# Mutational analysis of a nanobody designed against a Paraburkholderia response regulator

The target was a response regulator from Paraburkholderia, possibly a single domain of it.

Target sequence: MLVADDDENGGGALAAYLSLEDMEARAVKSCDEALMVCAAWQPDVTVLDIMMPVYDGFHTARELRKRFDRDLAIVAYTATDSVFVRANPAGALFDAYCQKGTAPAHLVKFLYRLLKKEDGARHGGP

Starting nanobody, numbered sequentially rather than by an antibody scheme: EVQLVESGGGVVQPGGSLRLSCAASGFTFSKYYMYWYRQAAGIERELIASITNDGSAKYVDSVKGRFTISRDNSENTMYLQMNSLRAEDTGLYYCARDEDPQEDWDVMLLREPKYWGQGTLVTVSS

In silico complex, binder last:
Amino acid sequence: MLVADDDENGGGALAAYLSLEDMEARAVKSCDEALMVCAAWQPDVTVLDIMMPVYDGFHTARELRKRFDRDLAIVAYTATDSVFVRANPAGALFDAYCQKGTAPAHLVKFLYRLLKKEDGARHGGP
Amino acid sequence: EVQLVESGGGVVQPGGSLRLSCAASGFTFSKYYMYWYRQAAGIERELIASITNDGSAKYVDSVKGRFTISRDNSENTMYLQMNSLRAEDTGLYYCARDEDPQEDWDVMLLREPKYWGQGTLVTVSS
């Protein structure tokens, strides 16, 4: 699990919670940090803040798709309405949406469901 | 077989109104979030409105206050009431459904809808 959020307290707290749920979780603060971490490590899921400075989450998702294609699940993580993400042409880069402020336990339950579906797809072949 | 059939399109003058219908069959309609998309000539389909299985609605900014999405789960039908129509509203209007049911707005899958109707044409011209 990779959490990319320019709010260190928010991203770090989420990564810590995910680690307590037996997930290998890391937090980064920017697009550049996310890409550097992913040069040596492929996460199964990235939780990606849309509203990051310099390079936003749409840009970061685009770069991650270039590297991992659909082998990486990407969750849009934003205070903004899901309609905003879904209506954006770049919204197709994301597999899922999570509104900021959602209880971490709710996100964890969803992430387990998302990972189970992705694992089944990889395991079951085409 | 999942089927979605749009109707109610036509030619209308600017400022006019139309009501679109989407008749659904082949699935438990009341379990699924439903969507309206539109496609103008030469561009990709764009999301315009979303509705939960119990009737809560969200809209893109360009249609807020003019369009109303609704559904009747007993009739397996979704509607789009379009008021104050403008030339830029001209296009092919599609109803759509996700592959899997959504649980809420806060944490949801964002993949492009899997099931689409054939579309109904709306032309706004003087």

All structures and changes in binding were computed, and none was tested by experiment.

## Design 1

W105E and L110Y altered the binder's CDR3. W105 had grazed target S82 and Y97, while L110 lay against target R86, A96 and Y97 and shared a backbone hydrogen bond with target D95. The pair was predicted to weaken binding, and the starting nanobody remained the parent sequence. No reliable complex emerged to show which mutation was responsible.

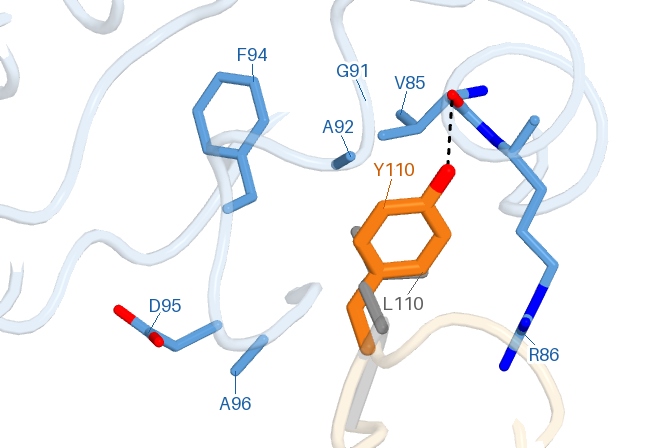
Binder L110Y near target R86, F94 and D95, with the old side chain gray, the new one orange and target residues blue. Each close-up shows one of several predicted models, with close polar atoms joined by dashes; the discussion ignores those that don't recur across predictions.

## Design 2

D100L replaced the binder's salt-bridge partner for target K117, and L110F enlarged the leucine beside target R86, A96 and Y97. The calculation disfavored this design. Its placement was uncertain, but an aromatic ring may be too bulky at binder position 110.

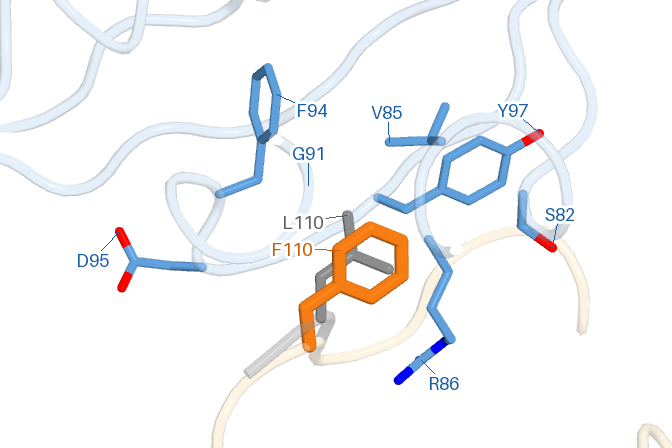
Binder L110F near target R86, F94 and Y97.

## Design 3

Y35D, D106Q and L110D were combined. Binder Y35, in CDR1, had rested against and hydrogen-bonded to target R86, D106 had paired with the target Q99 backbone, and L110 had touched target R86, A96 and Y97. Predicted binding weakened greatly. No dependable structure was obtained, although burying a carboxylate in place of leucine is a plausible cost.

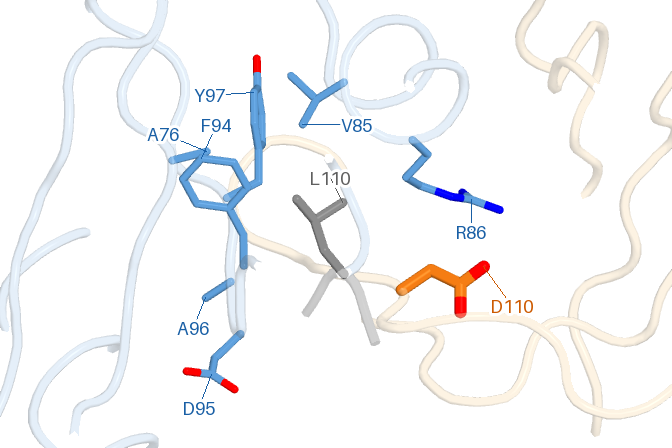
Binder L110D near target R86, A96 and Y97.

## Design 4

K58N removed a CDR2 lysine that touched target V83 and formed a salt bridge with target D81. M108W enlarged a CDR3 residue that met target Y97 through both backbone bonding and packing. The calculation disfavored the combination. Its contacts were unresolved, leaving lost charge pairing and crowding as possible causes.

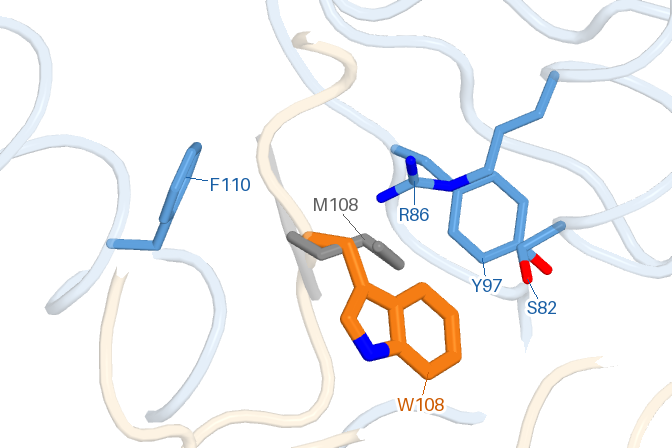
Binder M108W near target S82, R86 and Y97.

## Design 5

D54G changed a CDR2 residue with no lasting target contact, D100T replaced the partner of target K117, and M108Q replaced the methionine against target Y97. Together they were predicted to weaken binding. The model was too uncertain to explain why.

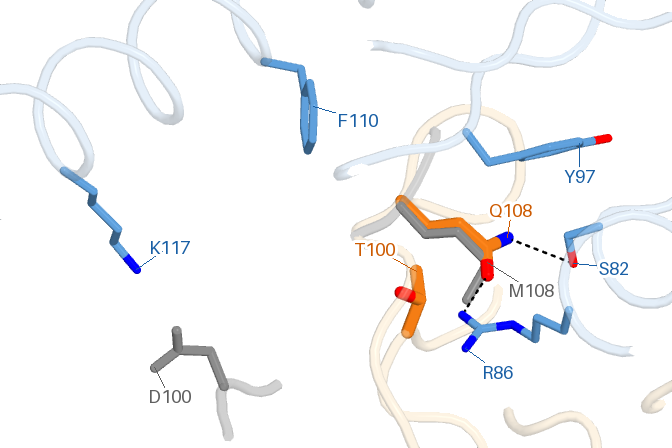
Binder M108Q and D100T with target R86, Y97 and K117.

## Design 6

L110V alone shortened the binder side chain resting on target R86, A96 and Y97. It was disfavored by the calculation. Although the complex was poorly defined, the result suggested that hydrophobicity was insufficient here without leucine's reach and shape.

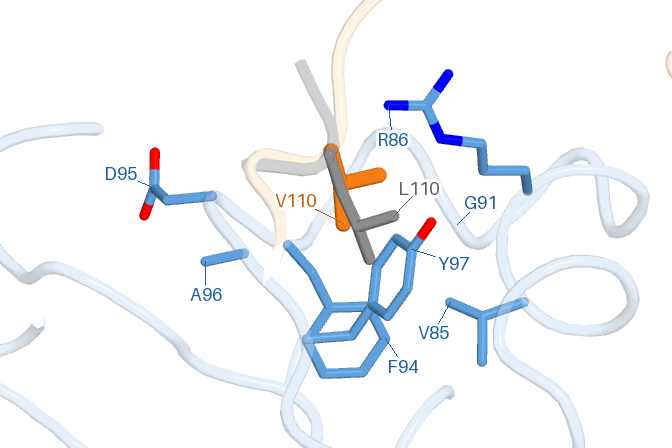
Binder L110V near target R86, A96 and Y97.

## Design 7

D98Y and M108Y introduced tyrosines into CDR3, where D98 had formed a salt bridge with target R86 and M108 had adjoined target Y97. Binding was predicted to weaken. New contacts could not be assigned, but either the lost charge or the added bulk could have contributed.

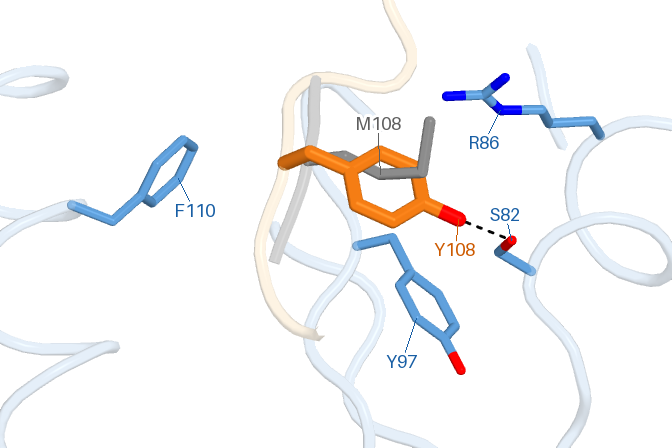
Binder M108Y near target S82, R86 and Y97.

## Design 8

D106N, V107L and R111N all lay in CDR3. D106 had paired with the target Q99 backbone, V107 had touched target T102, H106 and F110, and R111 had made a backbone hydrogen bond to target R86. The calculation favored this design, which became the parent sequence.

Both hydrogen bonds persisted, and binder N106 also packed against target Q99. The new leucine contacted target C98, H106, L107 and F110, while binder D104 lost its hydrogen bond to target H106. Fuller occupation of this largely hydrophobic patch may explain the gain, although V107L was not tested alone.

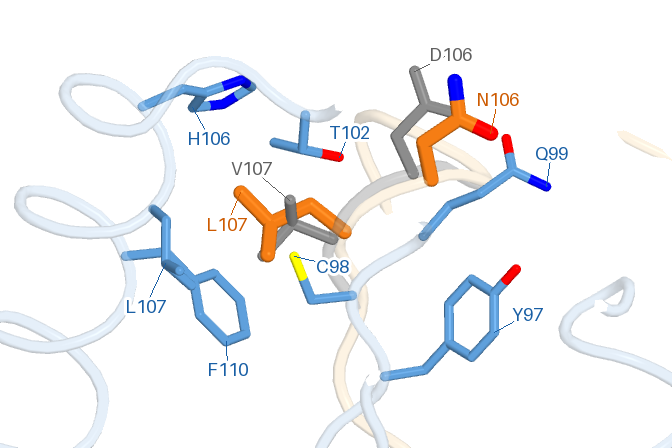
Binder V107L and D106N with target C98, Q99, H106, L107 and F110.

## Design 9

D100T alone removed the binder carboxylate paired with target K117. Predicted binding was essentially unchanged, and the parent sequence was kept. Threonine made no persistent target contact, suggesting that the salt bridge was dispensable.

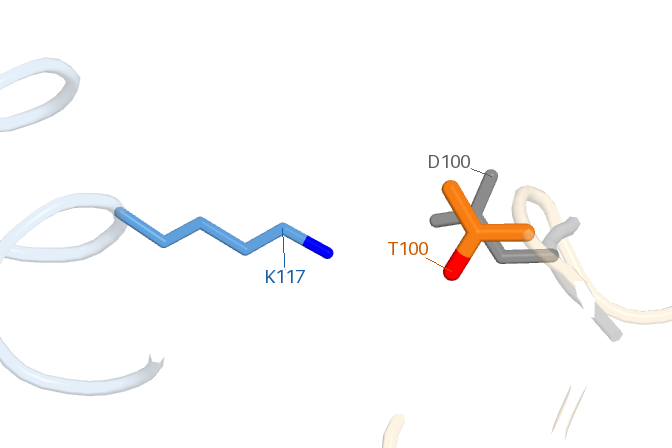
Binder D100T beside target K117.

## Design 10

N106D restored the binder's original aspartate at the position bonded to and resting against target Q99. The calculation showed no clear preference, so N106 was retained. Both interactions survived, although binder M108 no longer packed against target Y97. A backbone bond can accommodate either side chain, and the gain in design 8 probably came from its other mutations.

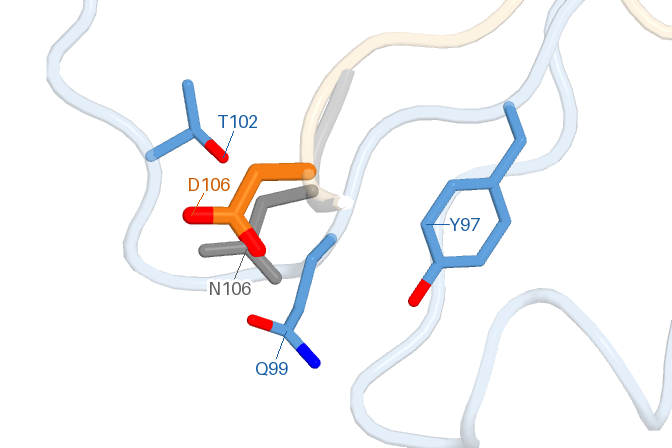
Binder N106D near target Y97, Q99 and T102.

## Design 11

K58N, E99D and M108Q were introduced together. Binder K58 had engaged target D81 and V83, E99 in CDR3 had no stable partner, and M108 had lain along target Y97. The design was predicted to weaken binding. No trustworthy geometry was available to separate the effects.

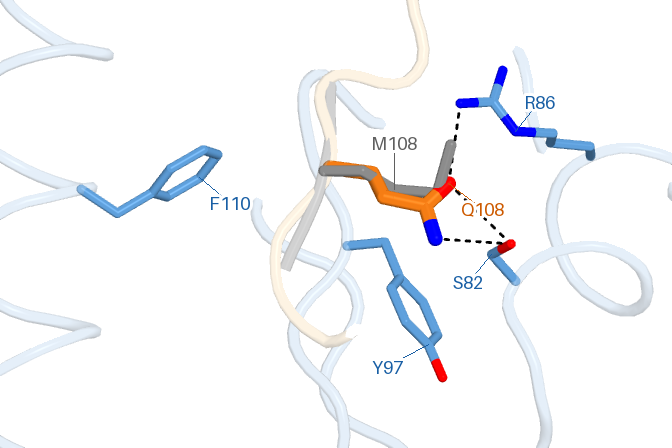
Binder M108Q near target S82, R86 and Y97.

## Design 12

K58N and M108Q again replaced the lysine contacting target D81 and V83 and the methionine on target Y97, now with binder E99 intact. The calculation disfavored this pair too. The interface remained undefined, but E99D was evidently not required for a loss.

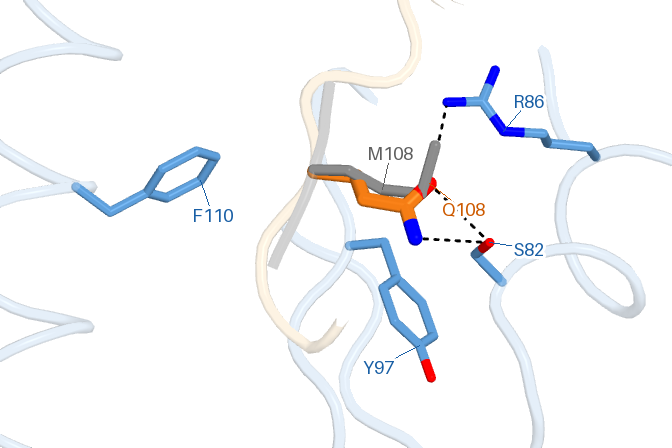
Binder M108Q with target S82, R86, Y97 and F110.

## Design 13

M108Q, at the contact with target Y97, was paired with E112G, at a CDR3 position with no consistent target contact. This design was predicted to strengthen binding and became the parent sequence.

Binder Q108 kept the backbone bond to target Y97 and added hydrogen bonds to target S82 and R86. Binder G112 only brushed target R86, whose backbone hydrogen bond shifted from binder N111 to L109. Binder L110 gained packing against target F94 and D95. Glutamine's amide may suit these polar neighbors, but it also appeared in disfavored designs 5, 11 and 12. Either the accompanying mutations there, such as K58N, were costly, or the benefit depended on E112G, perhaps through loop flexibility.

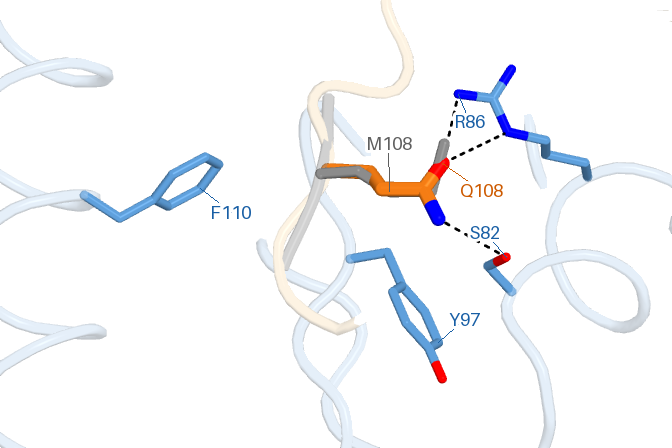
Binder M108Q near target S82, R86 and Y97.

## Design 14

A57G changed a CDR2 residue lacking regular target contact, and D100T removed the partner of target K117. L109P replaced a CDR3 leucine that touched target F110 and made a backbone hydrogen bond to target R86. The calculation strongly disfavored the design. No clear binding mode emerged, but proline may have distorted the segment that pairs with the target backbone.

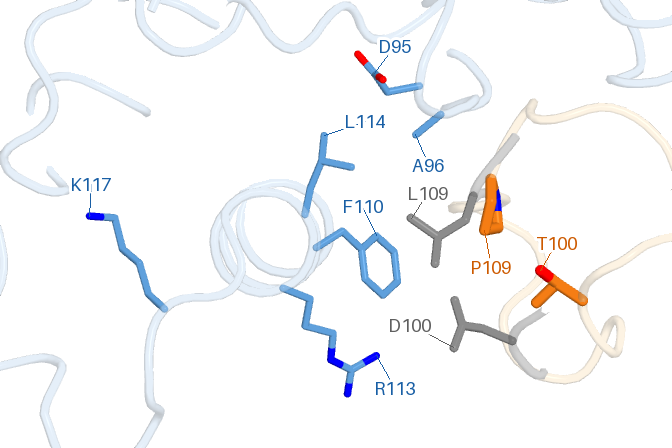
Binder L109P and D100T with target F110, L114 and K117.

## Design 15

Y35L, Y59A and L109M altered all three CDRs. Binder Y35 had engaged target R86, Y59 had skimmed target V83, and L109 had contacted target R86 and F110. Binding was predicted to weaken sharply. Losing the tyrosine ring and hydroxyl beside target R86 is one possible cause, which the uncertain model could not confirm.

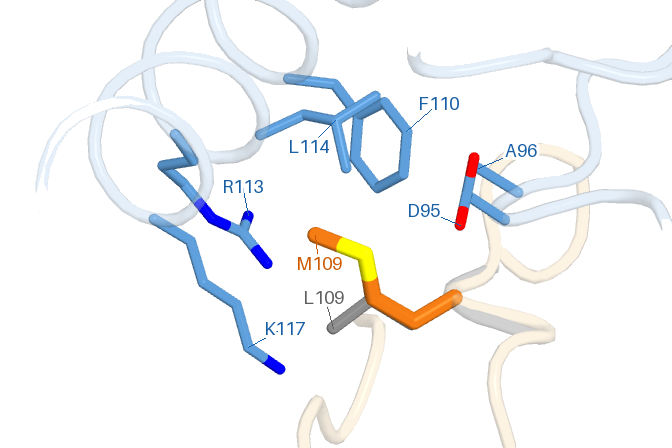
Binder L109M near target F110, R113 and L114.

## Design 16

P113E replaced a CDR3 proline that had no sustained contact with the target. It was predicted to strengthen binding greatly and was retained. The glutamate likewise made no lasting contact. However, binder W105 now hydrogen-bonded to target D81 and lay against target D81 and V83, while binder L109 lost its backbone bond to target R86. The effect was probably indirect, with removal of proline's constraint letting the loop settle differently.

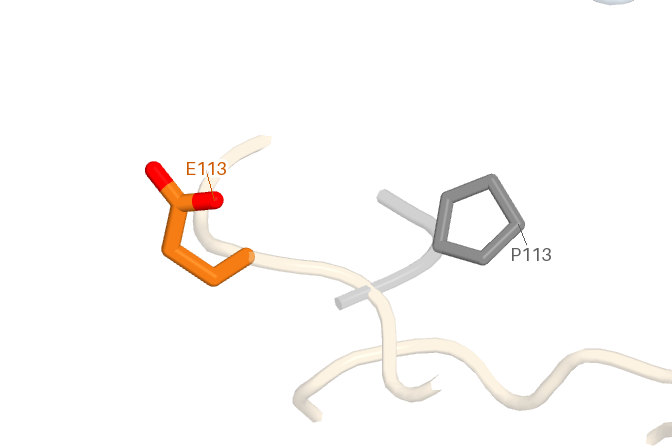
Binder P113E, with the old binder overlaid on the new pose and no target residue close enough to draw.

## Final design and target preferences

Design 16 was the best overall, carrying D106N, V107L, M108Q, R111N, E112G and P113E. Its interface was modeled with confidence, and it was predicted to bind far more strongly than the starting nanobody.

Final sequence: EVQLVESGGGVVQPGGSLRLSCAASGFTFSKYYMYWYRQAAGIERELIASITNDGSAKYVDSVKGRFTISRDNSENTMYLQMNSLRAEDTGLYYCARDEDPQEDWNLQLLNGEKYWGQGTLVTVSS

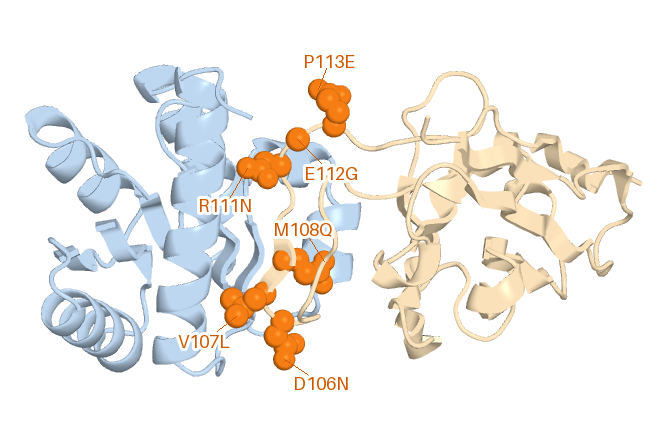
The final complex, with the target pale blue, the binder pale orange and side chains differing from the start as orange spheres.

The predictions favored a CDR3 whose positions 106, 108, 110 and 111 paired with the target backbone at Q99, Y97 and D95. Leucines supplied the packing: binder L107 against target C98, T102, H106, L107 and F110, binder L109 against target F110 and L114, and binder L110 against target R86 and F94 through Y97.

Polar contacts surrounded this core. Binder Y35, D98 and Q108 offered target R86 an aromatic ring, a carboxylate and an amide. Binder K58 and W105 covered target D81 and V83, and binder N111 hydrogen-bonded to target K117 and E118.

In the binder, position 106 accepted asparagine or aspartate, position 100 tolerated threonine, and position 113 favored glutamate over proline. The calculations argued against shortening L110 to valine. On the weaker evidence of combined mutations, they also discouraged aromatic or acidic residues at 110, aromatics at 108, proline at 109, and replacement of Y35, K58 or D98.